A helical glutamate, reached by both chains of a designed antibody Fv, sits among the mixed charges of this site on the flagellar protein FliJ from Thermus. Nothing here is measured in a lab: the structures are computed, and each effect is called from the predicted interface.

Target: MWRTTRDPDALRASFIALREAVRRKALALEARYERKRRPLERARQEFLQLLEHLRQQGAEGRYPASLLKPALMREELRLKHLEAELSRLEDNFRKQVALLWTRARAKAARTMARAGINLDLDELFPEGKE

Starting design: VH: EVQLQQSGAELVKPGASVKLSCTASGFKFNRLYAHWVKQRPEQGLEWIGRIWVYPRFDKYDPKFQGKATITADTSSNTAYLQLSSLTSEDTAVYYCARGRGLEYWGQGTTLTVSS VL: DIVLTQSQKFMSTSVGDRVSVTCKASQNVGDDLAWYQQKPGQSPKALIYSASIRLSGVPDRFTGSGSGTDFTLTISNVQSEDLAEYFCQQDVGLTYTFGGGTKLEIK

In silico complex, binder last:
């Protein structure tokens, strides 16, 4: 039962519980992010291996230079698009986690103000710091 | 290109705490994972935990919860491992590693816990 | 939670031989398994990612195979510089675990 309290120890315990709830949500977001990231990262590594192979073929003279350059440029562009998608996924995950902590700290601050109690938010919510 | 430089060897007494450091150079962003790994000769490699450098977001192997605390300072590109209530079981080489797939490794720091 | 077992702790071989290091996971990890090499006195070095994908600069004689629970690192045409300990590693659920290691000795 969560009610506003004037007992600092009870309030500290409620913030510890809030922190643990936010940590569970953040871990679930990370798991979801990883499920989306893995196939894209596998594809990126395969493109890197293909590029290494093409460059080796060019260095060994097995591929006309006039044909090799367009092939490399095409595959490099595909790789750049894939890397951009990976970066966007990571940025979205990072922002979602930061928002969870920003909201938790804001809730704790309002609760402390209402109760007239001053606890150290940086101590209680170190993940939300900065 | 990427280099991880760890702090020097430590000799400490049981019951004390120690804080090991790992400074990265050769890259310029603050969102890589920083990991710590313990190695004892008979026990192999044990993952301790990791931290996202920003936003700060840590996770530990259950065996090290309460024992280990991982922090980071983005302004100095340094990750830290603090070990508390040291025992002889904490005698090991400790590695830092960076990257999601543990792509970059430091040179290791030998910690000896001895009376 | 997930345990990786490398049943052979120690292996001995000769230059030019073919050797296989095995790793068994207690649960299905799909293809999310990596292999690391640690030479004496050195830090670990990543070799294989996603069960079978060699990292840049890793010789062709290192081959990873398997999926699910049973994985193998095969070293063909073993060279003297392959003297090392080899570890498998998984990161399903972003909890990283290593196998117990296999020390390869070259005669």

HC and LC mark the binder's heavy and light chain residues, numbered sequentially along each chain rather than by an antibody scheme. Each round makes one swap in the incumbent, the best design so far.

Problem 1. LC Asp32, in CDR-L1, lies against target Arg38 and forms a salt bridge with it. Tag the prediction for LC D32Q: better, worse or tie.

Solution. Better, and the swap is kept. Glutamine gives up the salt bridge but still rests on the arginine. Since LC Asp91 also pairs with target Arg38, another acid may be unnecessary here.

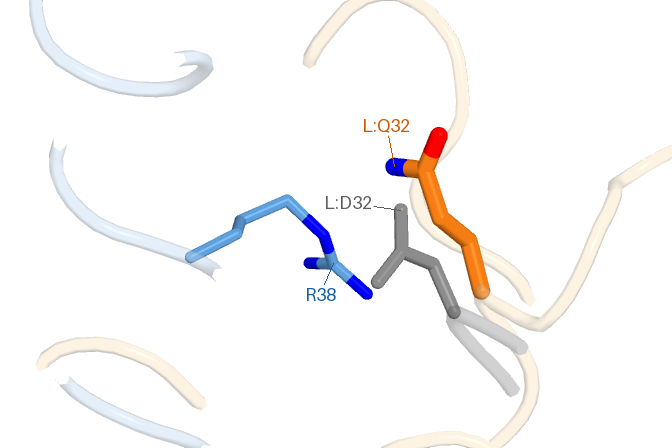
LC D32Q beside target Arg38, with the old side chain gray, the new one orange and the target blue. The close-ups each come from a single predicted structure, whose polar contacts are dashed; only those that persist from model to model count as bonds in the text.

Problem 2. LC Asp91, in CDR-L3, makes a salt bridge with target Arg38. Indicate whether LC D91Y raises, lowers or preserves predicted binding.

Solution. Lowers it, so the incumbent stays. Tyrosine meets the arginine through packing and a backbone hydrogen bond, while LC Leu94 loses target Glu30 and Glu34. The new contacts apparently cannot replace the charge pair and the neighboring packing.

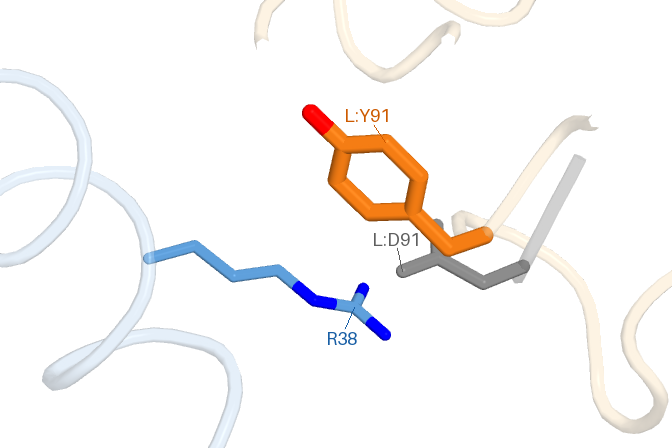
LC D91Y beside target Arg38.

Problem 3. LC Tyr49, a framework residue, has no consistent contact with the target. Is predicted binding preserved in the LC Y49W variant?

Solution. Yes, essentially preserved, and the swap is not kept. Tryptophan reaches target Glu41, and LC Ser50 gains a hydrogen bond to target Arg38. The contacts do not explain why this brings no clear gain.

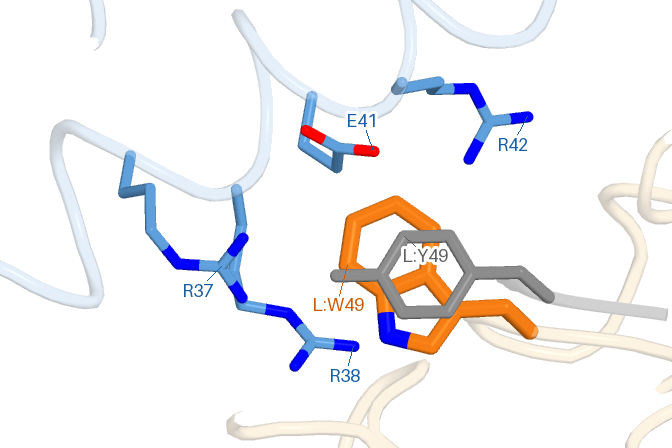
LC Y49W with target Arg37, Arg38, Glu41 and Arg42.

Problem 4. LC Ser56, in CDR-L2, only grazes target Gln45 and Glu52. Is LC S56K predicted to be better, worse or a tie?

Solution. A tie, so serine stays. Lysine finds no lasting partner, which suggests that it faces solvent instead of pairing with the glutamate.

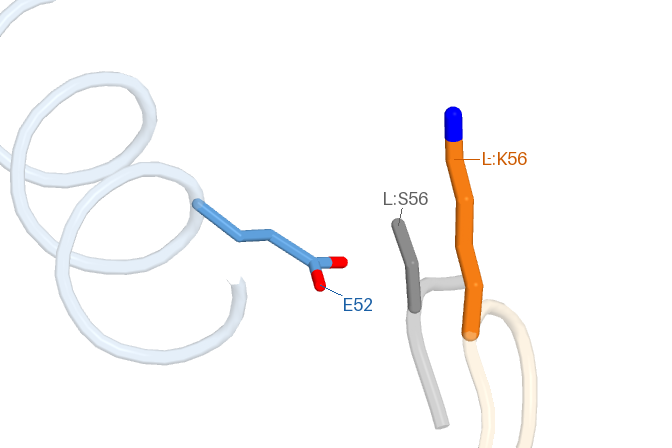
LC S56K near target Glu52.

Problem 5. LC Leu55, in CDR-L2, rests against target Gln45. Does LC L55T raise, lower or preserve modelled binding?

Solution. Preserves it, and the incumbent stands. Threonine makes no regular target contact, and the salt bridge from LC Asp91 to target Arg38 also drops out. The leucine's packing seems to contribute little.

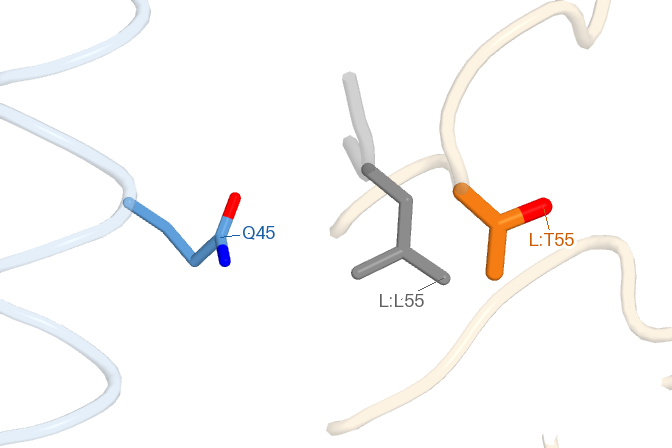
LC L55T near target Gln45.

Problem 6. LC Ile53, in CDR-L2, sits against target Arg42 and Gln45. Is binding expected to hold up in LC I53R?

Solution. No, it is predicted to fall, and the swap is dropped. The new arginine forms a salt bridge with target Glu46 but lies against the positive target Arg42, and repulsion probably outweighs the pairing. LC Asp91 also loses its salt bridge, though that loss is tolerated in round 5.

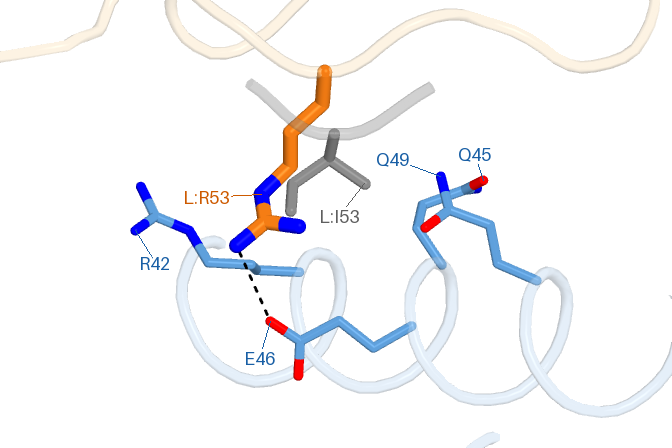
LC I53R with target Arg42, Gln45, Glu46 and Gln49.

Problem 7. HC Tyr33, in CDR-H1, hydrogen bonds to target Glu30. Tag the computed result for HC Y33R: better, worse or tie.

Solution. Better, and this becomes the incumbent. Arginine forms salt bridges with target Glu30 and Glu34, a helical turn apart. Spanning these acids likely repays the cost of approaching the positive target Arg37.

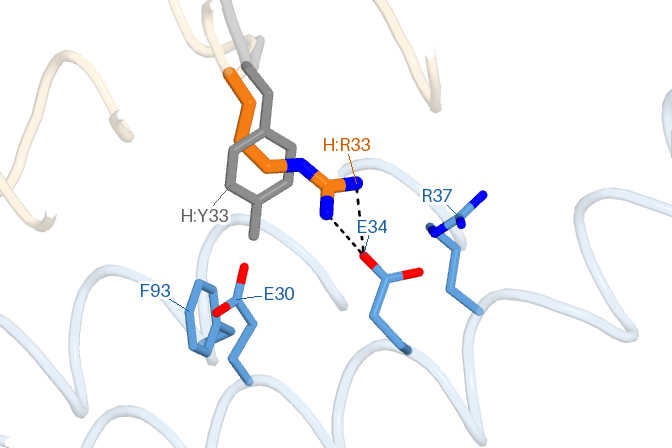
HC Y33R with target Glu30, Glu34, Arg37 and Phe93.

Problem 8. LC Ile53 now touches target Arg42, Gln45 and Glu46. Indicate whether LC I53V raises, lowers or preserves predicted binding.

Solution. Preserves it, and isoleucine remains. Valine keeps target Arg42 and Gln45 but lets go of Glu46. Taken with round 6, this suggests that a modest nonpolar side chain is enough here.

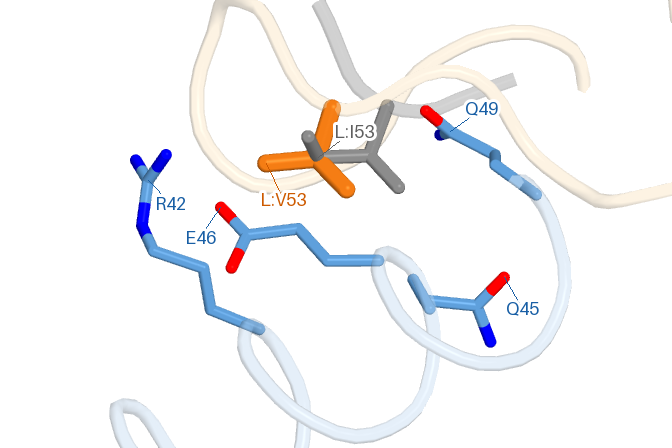
LC I53V with target Arg42, Gln45, Glu46 and Gln49.

Problem 9. In this incumbent, LC Leu55 just brushes target Gln45 and Gln49. Is modelled binding preserved in LC L55P?

Solution. Yes, essentially, and the incumbent is unchanged. Proline makes only glancing contact with target Gln45. With threonine also tolerated, the position appears peripheral.

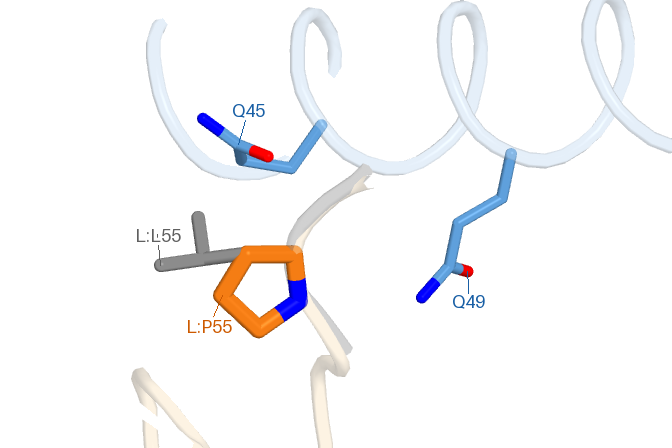
LC L55P near target Gln45 and Gln49.

Problem 10. HC Arg50, in CDR-H2, forms a salt bridge with target Glu30. Which prediction fits HC R50I: better, worse or tie?

Solution. Worse by a wide margin, so arginine stays. The variant cannot be placed reliably on the target, leaving its contacts unknown. A short nonpolar side chain presumably has nothing to offer the glutamate's charge.

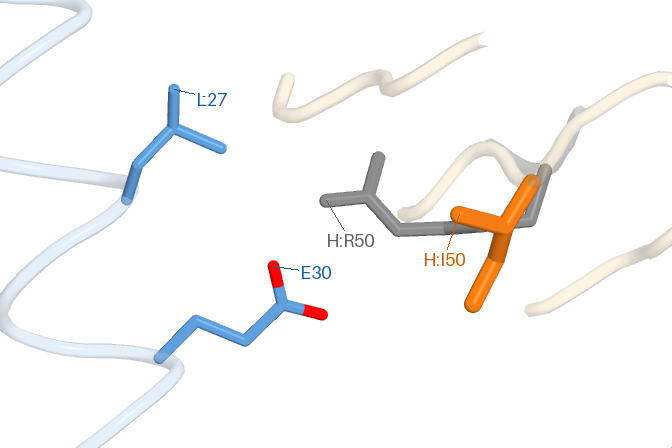
HC R50I laid onto the incumbent's pose, with target Leu27 and Glu30.

Problem 11. The same HC Arg50, paired with target Glu30, now becomes tyrosine. Does HC R50Y raise, lower or preserve predicted binding?

Solution. Lowers it sharply, and the swap is discarded. Tyrosine hydrogen bonds to target Glu30 and HC Lys59 gains a salt bridge to it, but HC Trp52 loses its hydrogen bond and packing there. Both replacements point to a need for arginine's charge and reach at this exact spot.

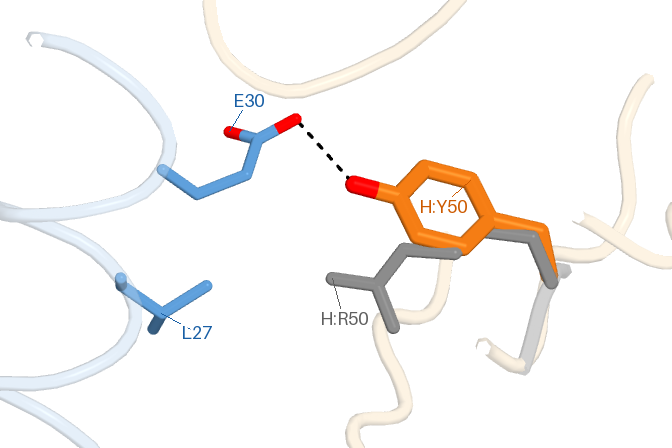
HC R50Y with target Leu27 and Glu30.

Problem 12. HC Phe57, in CDR-H2, lies across target Arg23, Ala26, Leu27 and Glu30. Is computed binding preserved in HC F57I?

Solution. No, it is reduced, and phenylalanine stays. Isoleucine keeps target Ala26 and Leu27 but trades the others for target Phe93 and Val97, while HC Pro55 loses target Ala98. A flat ring probably fits this patch better than a branched chain.

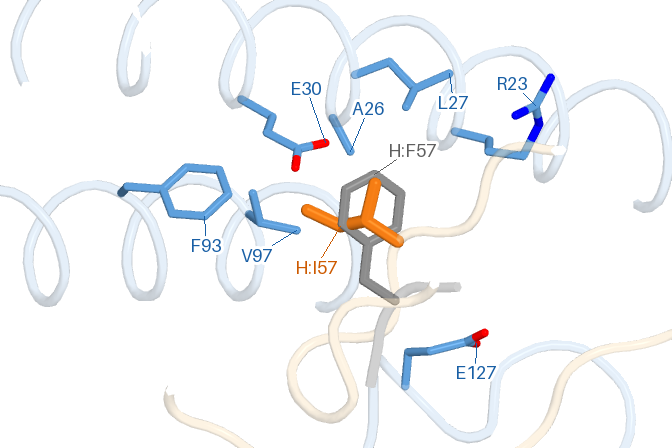
HC F57I with target Arg23, Ala26, Leu27, Glu30, Phe93 and Val97.

Problem 13. HC Arg33 bridges target Glu30 and Glu34, close to target Arg37. Tag the prediction for HC R33G: better, worse or tie.

Solution. Far worse, so the incumbent holds. No trustworthy arrangement of the complex emerges. Glycine cannot supply the salt bridges and may also loosen the loop.

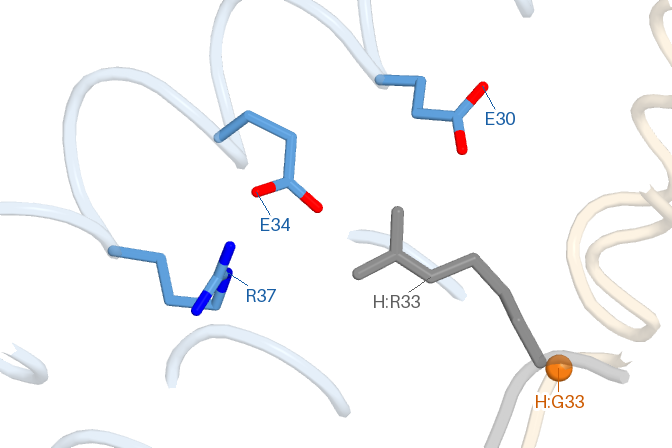
HC R33G laid onto the incumbent's pose, with target Glu30, Glu34 and Arg37.

Problem 14. HC Arg100, in CDR-H3, touches target Glu41 and pairs with its charge, but also sits near target Arg44. Indicate whether HC R100N raises, lowers or preserves modelled binding.

Solution. Raises it, and the swap is carried forward. Asparagine hydrogen bonds to target Arg37 and still touches Glu41, while HC Phe29 settles onto target Arg44, Glu83 and Leu86. Removing a positive charge among the target's arginines plausibly lets the heavy chain seat more closely.

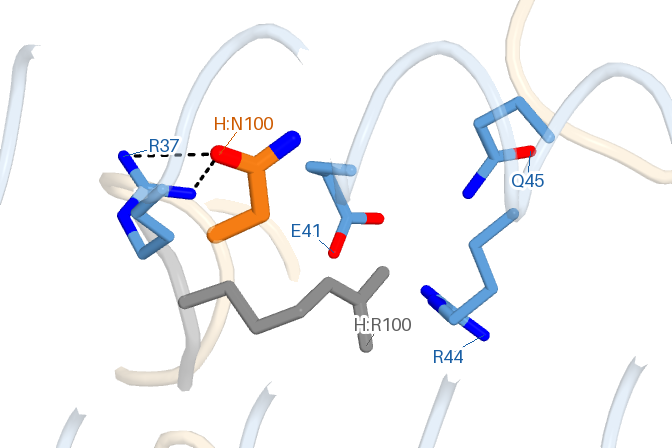
HC R100N with target Arg37, Glu41, Arg44 and Gln45.

Problem 15. HC Asn100 hydrogen bonds to target Arg37 and rests on target Glu41. Is predicted binding preserved in HC N100K?

Solution. No, it is reduced, and asparagine stays. Lysine only skims those residues, and HC Phe29 loses its recent contacts. Like arginine, it seems too long or too positive for this position.

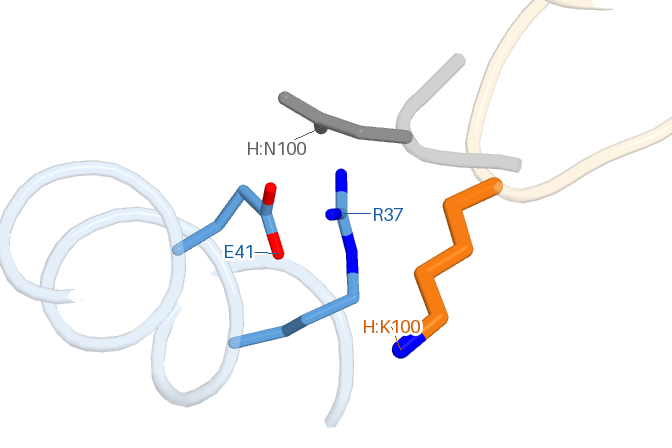
HC N100K with target Arg37 and Glu41.

Problem 16. Framework LC Tyr49 now hydrogen bonds to the backbone of target Glu41 and Arg42, and leans on target Glu41 and Gln45. Tag the prediction for LC Y49W in this incumbent: better, worse or tie.

Solution. Better, and it is kept. Tryptophan spreads over target Arg38, Glu41 and Arg42, and LC Ser50 gains a hydrogen bond to target Arg42. The same swap ties in round 3, so the intervening HC Y33R/R100N may have positioned the light chain where the broad ring can cover these long side chains.

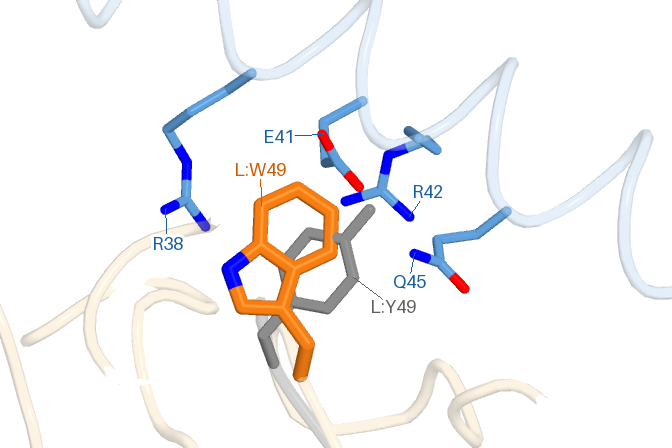
LC Y49W with target Arg38, Glu41, Arg42 and Gln45.

The best design overall carries HC Y33R/R100N and LC D32Q/Y49W. It is predicted to be far better than the start, and its interface is modelled with confidence.

Final design: VH: EVQLQQSGAELVKPGASVKLSCTASGFKFNRLRAHWVKQRPEQGLEWIGRIWVYPRFDKYDPKFQGKATITADTSSNTAYLQLSSLTSEDTAVYYCARGNGLEYWGQGTTLTVSS VL: DIVLTQSQKFMSTSVGDRVSVTCKASQNVGDQLAWYQQKPGQSPKALIWSASIRLSGVPDRFTGSGSGTDFTLTISNVQSEDLAEYFCQQDVGLTYTFGGGTKLEIK

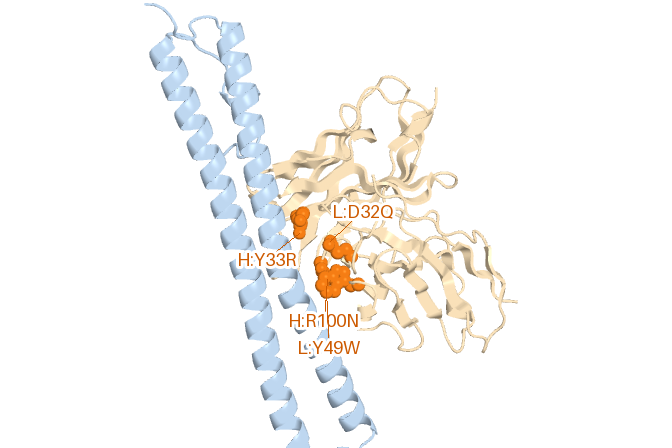
The final complex, with the target pale blue, the binder pale orange and the side chains that differ from the start as orange spheres.

Above all, the predictions favor arginines at HC 33 and HC 50, converging on target Glu30, with HC Arg33 also reaching target Glu34. The largest setbacks come from replacing them. Beside them, an aromatic ring at HC 57 is preferred to isoleucine over target Ala26 and Leu27.

Farther along, from Arg37 to Arg44, the target is rich in arginine, and the predictions mostly favor neutral partners: a short polar asparagine at HC 100, glutamine at LC 32 and, with the heavy chain swaps in place, tryptophan at LC 49. An acid still suits LC 91, opposite target Arg38, where tyrosine does worse. Positive side chains at HC 100 and LC 53 are best avoided, even with a target glutamate in reach. Valine can stand in at LC 53, and the swaps tried at LC 55 and LC 56 make little predicted difference.